Mutating an antibody Fv against bis(5'-nucleosyl)-tetraphosphatase

The target is bis(5'-nucleosyl)-tetraphosphatase [asymmetrical] from Bacteria candidate phyla, possibly a single domain of it: MQYSYGIIPFLKEKSGYNVLLVQHIGGHWSFPKGRMEPQETPLQTAKREVFEETGLTDITVFPNVYFDHYYSFFDREGGLINKRVGFFVGEVYDDTVVLQKAELRNFCWKSVENALRLLTFESDKNILQKAYVHFVKH

The starting Fv, numbered sequentially along each chain: VH: EVQLVESGGGLVQPGGSLRLSCAASEFTISSYRMSWVRQAPGKGLEWVSVIYRNGRARYADSVKGRFTISRDSSKNTLYLQMNSLRAEDTAVYYCARILRYSAFGYWGQGTLVTVSS VL: DIQMTQPPSPLFASVGDRVTITCRASQSINNALAWYQQKPGKAPKLLIYKASNLQSGVPSRFSGSGSETEFTLTISSLQPDDFATYYCQQFFDRPLTFGQGTKVEIK

Computed backbone of the complex, before any changes:
């Protein structure tokens, strides 16, 4: 079982909210996330990976909001890989991004509506919709 | 050259109030994250508060509910309203500009606040 | 809260010495660390940001290294102007926290 964790980073603008999307080297758009290291909690992983991938710090993470999903795939040797990906929801206060170019090709700040159109995977779109509902209530 | 000049420090009794000002020159104060950092006499540095570009503010637990950070863009000035002052609030208070990489790149020379009977 | 620990002060040194000051974080902060110099009666001065990046105008004898939980500030050849107190500070998460400082004193 592989574990990856990230944060869906929301930024408040004058007339609404934007969310950060990142584009993986392979071309797909998603939220920043990465693999858990030994002896980390999910939240520690999420904060570290978001910092490494985007340079974002100083994130207010909502303690009772967390979304995950599971999926499986086969590696090149035919081995079954089971993966859990989890996302916390966070507010950030600075839109300056410094991409980790080894893993990411691009980034953008989008309204939720435009982010839903840009996200590659339906699971990420579903998670964003749920995350946004919780974010705006706070 | 970037300058930050604090003022408004002084002697105040416990339970009293004081408002610190930090006048900024050569940059627009609302374009940067700004912070107050304090140093008790003979002691180390302690972060007090930050105001973000969008106007949201955050505070150290030791001052939350008693201190308020704010700014006035028309005067290019940062403020710290300090209420319900305690002896442990005695310190030199520095105004600082946070850099893109979240370090304190520019500091004022500080203003002393003494809380004593 | 992330606690930052520096070794006990003071650290005694002579002009020309290679001086190293360590800083330990209570949890991983990646490279989100800054170093400051402070002289008596003066405001702190930023030396190093992101663990190893030299701030503009800082002499090249200053350098920083480390990541995660262990960080080092090095002065390659101590100069008279370098007798001061040095603080590390993490900017990974709130509250922003400083080490207690390491004072470099003449032997």
């Amino acid at each position: 079982m592989q574990y990856s964790y990230g944060i869906i980073p929301f930024l408040k603008e004058k007339s609404g909210y934007n969310v950060l999307l990142v584009q993986h080297i392979g071309g797909h758009w998603s939220f920043p996330k990465g693999r858990m290291e030994p002896q980390e909690t999910p939240l520690q992983t999420a904060k570290r990976e978001v910092f490494e991938e985007t340079g974002l710090t100083d994130i207010t993470v909502f303690p009772n909001v967390y979304f995950d999903h599971y999926y499986s795939f086969f590696d090149r040797e035919g081995g079954l890989i089971n993966k859990r990906v989890g996302f916390f929801v966070g507010e950030v206060y600075d839109d300056t991004v410094v991409l980790q170019k080894a893993e990411l090709r691009n980034f953008c700040w989008k309204s939720v509506e435009n982010a839903l159109r840009l996200l590659t995977f339906e699971s990420d779109k579903n998670i964003l919709q749920k995350a946004y509902v919780h974010f705006v209530k706070h | 050259e970037v300058q930050l000049v604090e003022s408004g420090g002084g002697l105040v009794q416990p339970g009293g109030s004081l408002r610190l000002s930090c006048a900024a020159s050569e940059f627009t104060i609302s374009s940067y994250r700004m912070s107050w950092v304090r140093q008790a006499p003979g002691k180390g540095l302690e972060w007090v508060s930050v105001i973000y570009r969008n106007g949201r503010a955050r505070y150290a637990d030791s001052v939350k509910g008693r201190f308020t950070i704010s700014r006035d863009s028309s005067k290019n000035t940062l403020y710290l309203q300090m209420n319900s002052l305690r002896a442990e609030d005695t310190a030199v208070y520095y105004c600082a500009r946070i850099l893109r990489y979240s370090a304190f790149g520019y500091w004022g020379q500080g203003t002393l606040v003494t809380v004593s009977s | 809260d992330i606690q930052m620990t520096q070794p006990p002060s003071p650290l005694f040194a002579s002009v020309g010495d290679r001086v190293t000051i360590t800083c330990r974080a209570s949890q991983s902060i990646n490279n989100a660390l800054a170093w400051y110099q402070q002289k008596p009666g003066k405001a702190p001065k930023l030396l190093i940001y992101k663990a190893s990046n030299l701030q503009s105008g800082v002499p090249s004898r200053f350098s920083g290294s480390g990541s995660e939980t262990e960080f080092t500030l090095t002065i390659s050849s101590l100069q008279p102007d370098d007798f001061a107190t040095y603080y590390c500070q993490q900017f990974f998460d709130r509250p922003l926290t400083f080490g207690q400082g390491t004072k470099v004193e003449i032997k």

Every structure and binding effect here is computed, not measured.

The first design puts lysine in place of VH Tyr52. Predicted affinity for the target: much worse. The tyrosine hydrogen-bonds to target Asp58 and lies against both that residue and target Tyr93. With lysine, the complex cannot be modelled reliably. A positive charge might seem a good match for aspartate, but a thin, flexible chain probably cannot replace the ring's broad contact.

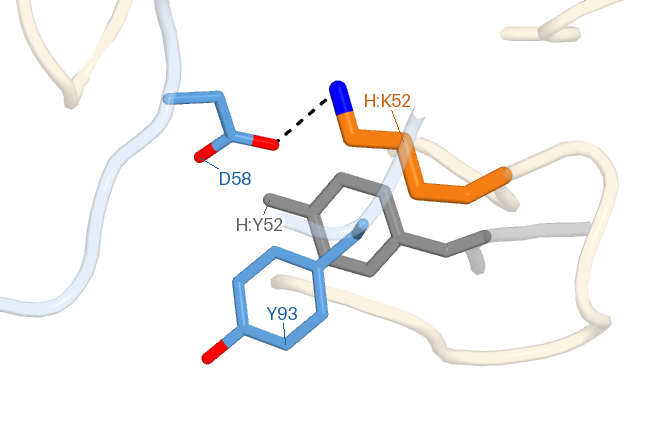
Lysine in place of VH Tyr52 near target Asp58 and Tyr93, with the old side chain gray, the new one orange and target residues blue. These views use one predicted model apiece and draw its polar contacts as dashes; the text follows the consensus of the predictions, so the two can differ.

Tryptophan in place of VH Tyr52, with arginine in place of VL Phe92: likely a far poorer binder than the incumbent, which is still the starting Fv. No dependable binding arrangement emerges. Tryptophan is bulkier and lacks the hydroxyl, while arginine brings positive charge to where Phe92 rests on target Lys47 and Arg48. Either could be responsible.

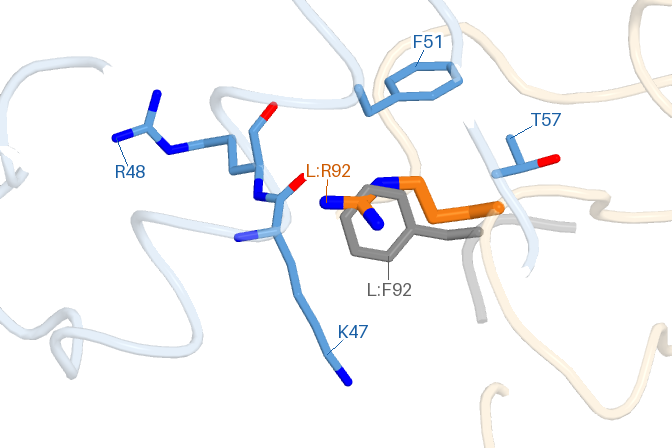
Arginine in place of VL Phe92, with target Lys47, Arg48, Phe51 and Thr57.

The way I see it, lysine in place of VH Arg33 plus tryptophan in place of VL Asp93 is a non-event for predicted binding. Lysine keeps the salt bridge to target Asp94. Tryptophan gives up the bridge to target Lys47 but settles against Lys47, Ile59 and Val61, so nonpolar contact may make up for the lost charge pair. The incumbent stays.

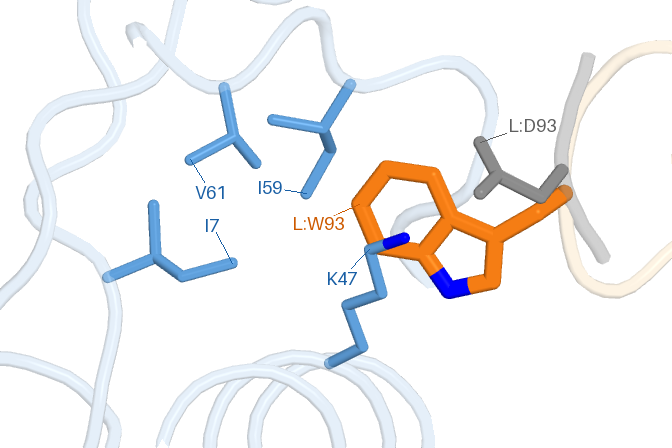
Tryptophan in place of VL Asp93, with target Ile7, Lys47, Ile59 and Val61.

Next, glutamate goes in place of both VH Arg33 and VH Arg58, and predicted affinity falls sharply. Arg33 pairs with target Asp94, and Arg58 touches and hydrogen-bonds to target Tyr93. The mutant's placement is too uncertain to read contacts from. Repulsion from this acidic stretch of the target is plausible, though I cannot divide the blame between the mutations.

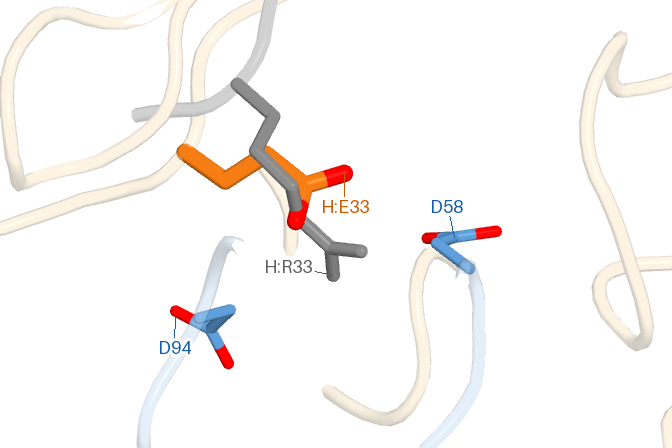
Glutamate in place of VH Arg33, with target Asp58 and Asp94.

Leucine in place of VH Arg53, with methionine in place of VL Phe92: likely a much weaker binder than the incumbent. The prediction settles on no clear complex. Leucine cannot reproduce the arginine's salt bridges to target Asp94 and Asp95, and methionine offers no flat ring to target Lys47 and Arg48. One or both losses may matter.

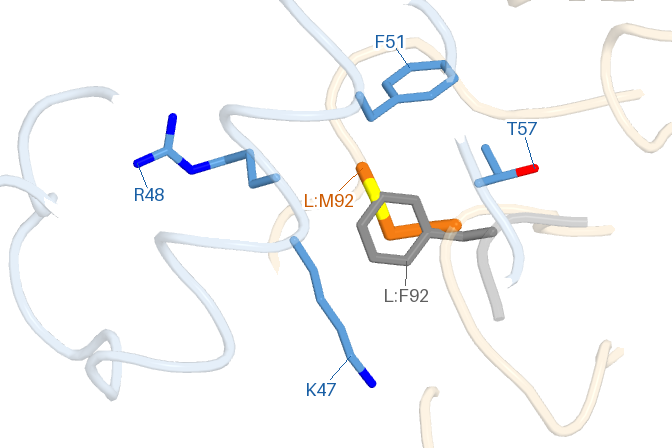
Methionine in place of VL Phe92, with target Lys47, Arg48, Phe51 and Thr57.

I read tryptophan in place of VH Tyr52, now with threonine in place of VL Arg94, as a loss for predicted binding. Both original residues contact target Asp58, Tyr52 through a hydrogen bond and Arg94 through a salt bridge. The new complex is again uncertain. Disturbing both sides of that aspartate may be costly, but neither mutation is tested alone.

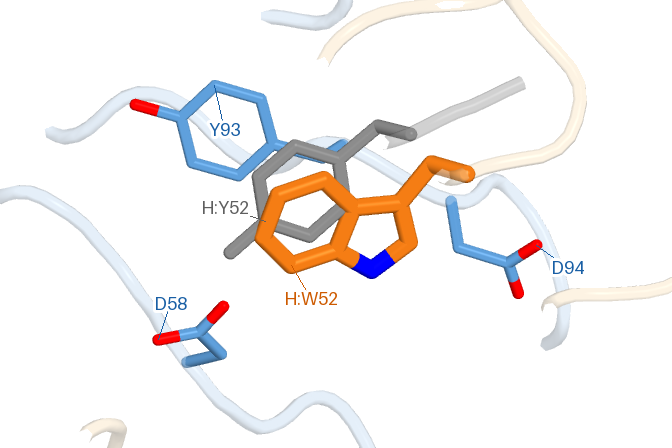
Tryptophan in place of VH Tyr52, with target Asp58, Tyr93 and Asp94.

With isoleucine in place of VH Arg56, predicted affinity is maintained. The arginine forms a salt bridge with target Glu91 but also sits near the like charge of target Lys12. Isoleucine drops both interactions, keeps contact with target Tyr93 and leans on Lys12. The lost attraction and the relieved repulsion may roughly cancel. The mutation is not kept.

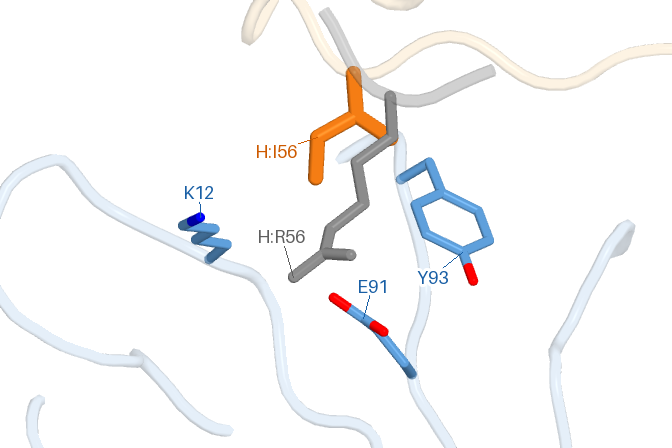
Isoleucine in place of VH Arg56, with target Lys12, Glu91 and Tyr93.

Tyrosine in place of VH Arg33, with glycine in place of VH Tyr52: likely far below the incumbent as a binder. This removes the charge that pairs with target Asp94 and the whole side chain that meets target Asp58 and Tyr93. No trustworthy complex results, which suggests that a ring at 33 cannot make up for what the pair loses.

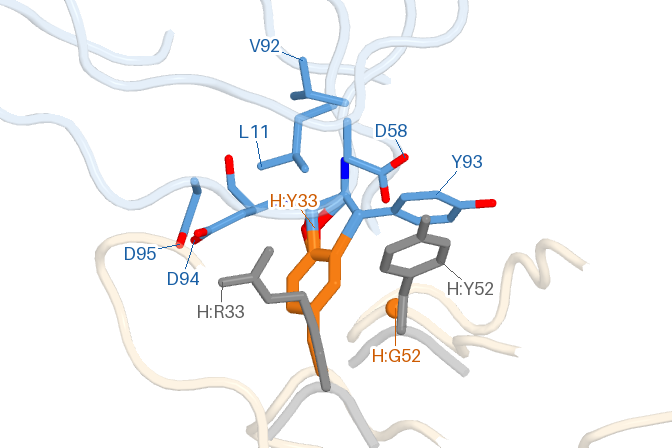
Tyrosine in place of VH Arg33 and glycine in place of VH Tyr52, with target Leu11, Asp58 and Val92 through Asp95.

To my eye, methionine in place of VL Arg94 is a large gain for predicted binding. The arginine has a salt bridge to target Asp58 and a hydrogen bond to target Thr60, whereas methionine simply rests against Asp58. The VH contacts shift too. Arg33 reaches target Thr96, Tyr52 reaches target Asp94, and Asn54 hydrogen-bonds to the backbone of target Tyr93. VH Arg56 no longer crowds target Lys12, while VH Arg53 loses its bridge to Asp94 and VH Arg58 its hydrogen bond to Tyr93. My inference is that a flexible, neutral side chain lets the Fv seat itself better. This design becomes the incumbent.

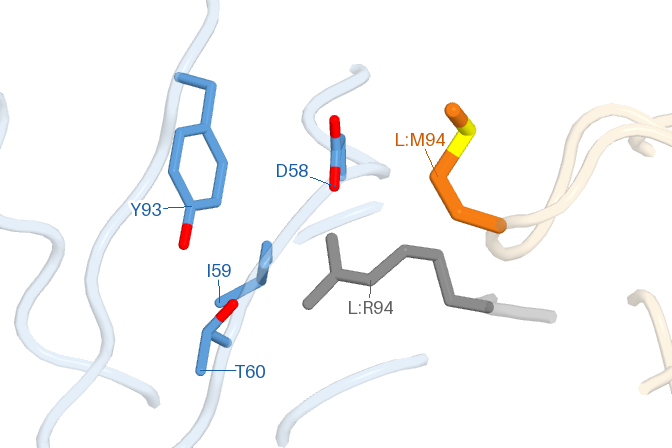
Methionine in place of VL Arg94, with target Asp58, Ile59, Thr60 and Tyr93.

On that background, isoleucine in place of VH Arg100 leaves predicted affinity about where it is. Both side chains lie against target Val98. Arginine's hydrocarbon stem may be what serves here, and isoleucine can offer the same kind of surface. Arg100 stays.

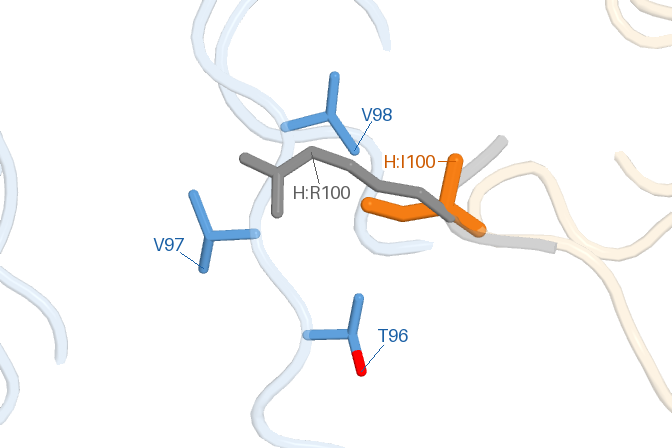
Isoleucine in place of VH Arg100, with target Thr96, Val97 and Val98.

Lysine in place of VH Arg33, this time alone: likely on par with the incumbent. Lysine holds the salt bridge to target Asp94 but loses arginine's close fit against Asp94 and Thr96, and VH Arg53 picks up a hydrogen bond to Thr96. The charge appears to matter more than the shape. Arg33 is retained.

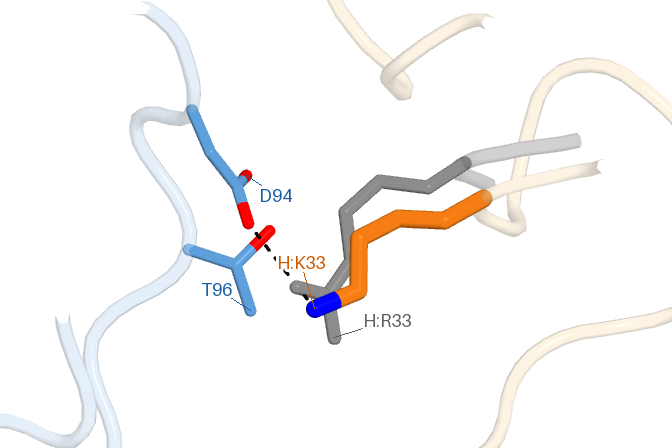
Lysine in place of VH Arg33, with target Asp94 and Thr96.

As I see it, asparagine in place of VL Ala32 is a heavy loss for predicted binding. Both residues touch target Phe51, so the local contact explains little. Elsewhere, VL Asp93 ends up near the like charge of target Asp58, VH Arg58 loses its snug contact with Asp58, and VH Asn54 loses its backbone hydrogen bond. A larger, polar group against the phenyl ring may push the Fv out of position.

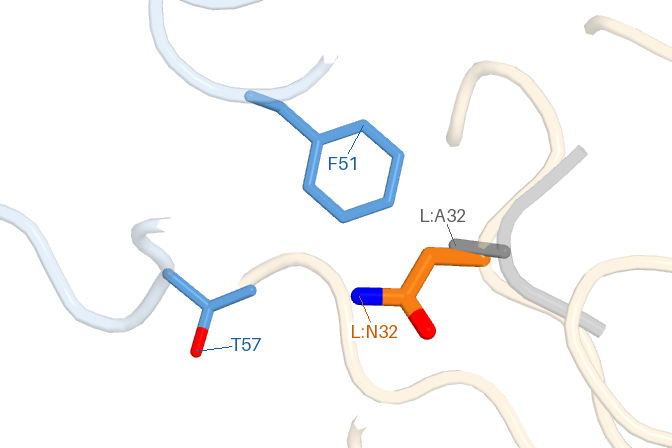
Asparagine in place of VL Ala32, with target Phe51 and Thr57.

Methionine in place of VH Asn54 comes next, and predicted affinity holds steady. The hydrogen bond to the backbone of target Tyr93 goes, and methionine only grazes target Glu13 and Asp95. VH Arg33 and Arg58 also lose some contact. These losses do not explain the level result, but the hydrogen bond seems dispensable. The incumbent is unchanged.

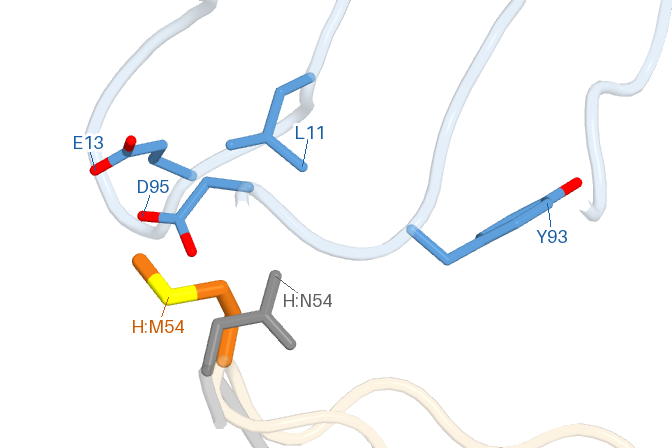
Methionine in place of VH Asn54, with target Leu11, Glu13, Tyr93 and Asp95.

Histidine in place of VH Arg58: likely a far poorer binder than the incumbent. In the incumbent, this arginine lies against target Asp58 and Tyr93 and forms a salt bridge with Asp58. With histidine, the model cannot place the Fv with any assurance. Being shorter and mostly neutral, histidine probably lacks both the reach and the charge.

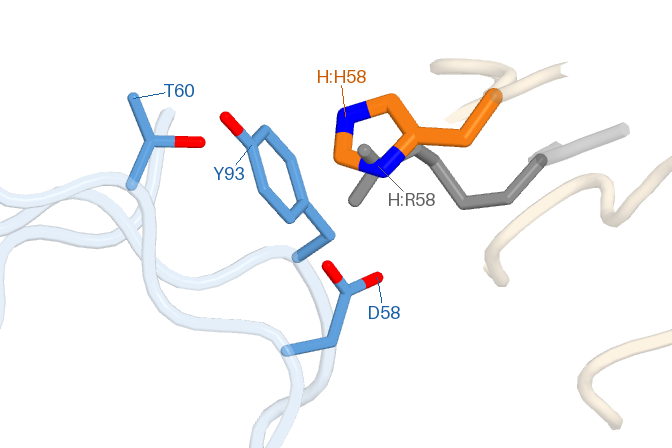
Histidine in place of VH Arg58, with target Asp58, Thr60 and Tyr93.

I would call asparagine in place of VL Asp93 a wash for predicted binding. The salt bridge to target Lys47 gives way to faint contact with Lys47 and Thr57. VH Arg53 gains contact with target Thr96, while VH Arg33 loosens against target Asp94. As the earlier tryptophan suggested, the Lys47 bridge looks optional. The mutation is not carried forward.

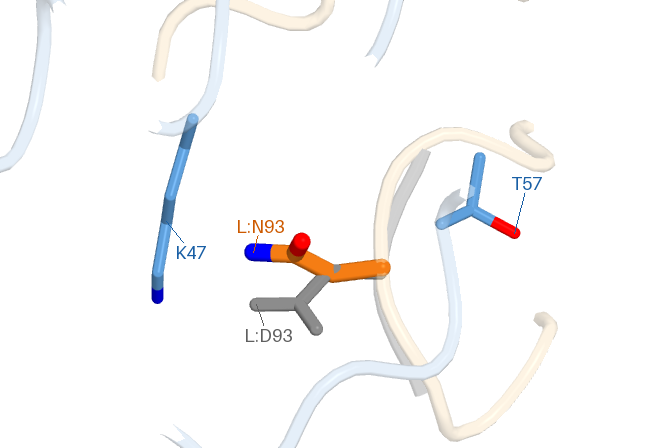
Asparagine in place of VL Asp93, with target Lys47 and Thr57.

With tyrosine in place of VL Asn30 and glutamate in place of VL Asp93, predicted affinity improves. Asn30 touches target Phe51 and hydrogen-bonds to target Glu52, whereas the longer tyrosine lies along target Arg48 and hydrogen-bonds to target Glu40. Glutamate preserves the bridge to target Lys47. The ring's new contacts and the acid's extra reach could each help, and I cannot separate them. Both mutations enter the incumbent.

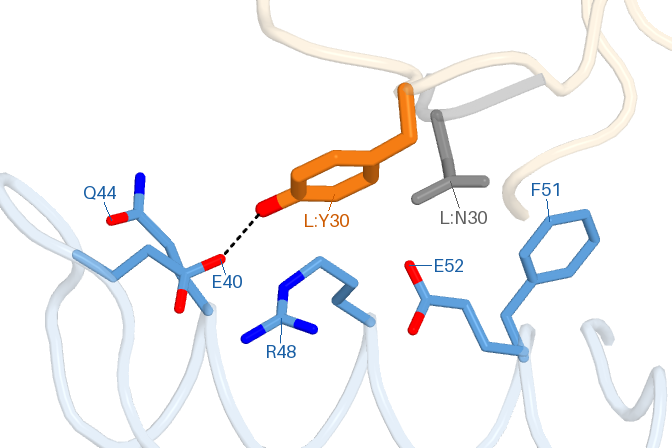
Tyrosine in place of VL Asn30, with target Glu40, Gln44, Arg48, Phe51 and Glu52.

Phenylalanine in place of VH Ser102: likely a better binder than the incumbent. By now the serine only brushes target Thr57, while the ring sits firmly against it. The backbone of VL Phe91 gains a hydrogen bond to Thr57, VH Arg100 gains one to the backbone of target Val97, and VH Arg33 closes back onto target Asp94. The ring probably fills spare room and steadies the neighbouring loops. It is kept.

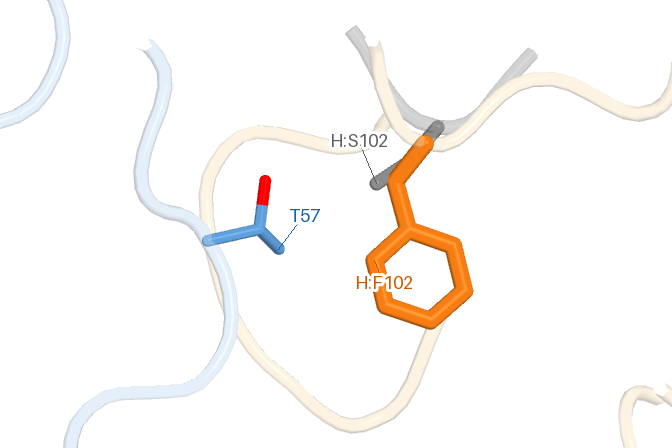
Phenylalanine in place of VH Ser102, with target Thr57.

That design is the best overall and is predicted to bind far better than the start, with a confidently modelled interface. It carries VH Phe102 and VL Tyr30, Glu93 and Met94: VH: EVQLVESGGGLVQPGGSLRLSCAASEFTISSYRMSWVRQAPGKGLEWVSVIYRNGRARYADSVKGRFTISRDSSKNTLYLQMNSLRAEDTAVYYCARILRYFAFGYWGQGTLVTVSS VL: DIQMTQPPSPLFASVGDRVTITCRASQSIYNALAWYQQKPGKAPKLLIYKASNLQSGVPSRFSGSGSETEFTLTISSLQPDDFATYYCQQFFEMPLTFGQGTKVEIK

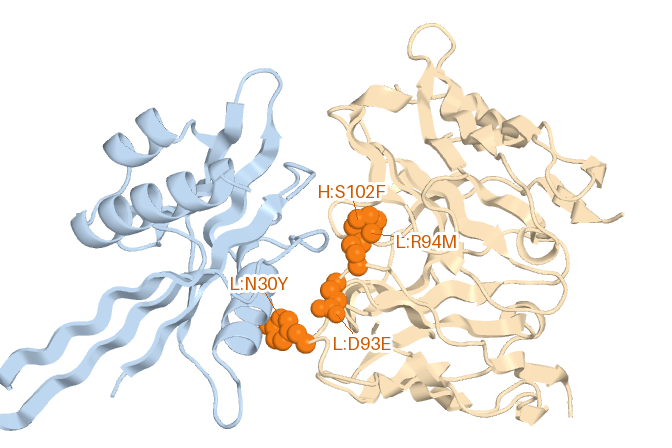
The final complex, with the target pale blue, the binder pale orange and side chains that differ from the start as orange spheres.

So what does this target want? At its loop residues Asp58, Tyr93, Asp94 and Asp95, the predictions favor tyrosine at VH 52, arginine at VH 58 and a positive charge, arginine or lysine, at VH 33. VH Arg53 is also worth keeping, although it was only changed as part of a pair. Around target Thr57 and Asp58, they favor nonpolar bulk from phenylalanine at VH 102 and methionine at VL 94, even at the price of the VL 94 salt bridge.

Against the target helix bearing Lys47, Arg48 and Phe51, the predictions favor a small alanine at VL 32 and, on evidence from paired mutations only, phenylalanine at VL 92 and the combination of VL Tyr30 and Glu93. VH 54, 56 and 100 and VL 93 tolerate the replacements tried. The changes to avoid are replacing VH Tyr52, putting histidine at VH 58, turning the VH arginines that face the acidic loops into acids, and pressing a larger polar side chain against target Phe51 from VL 32.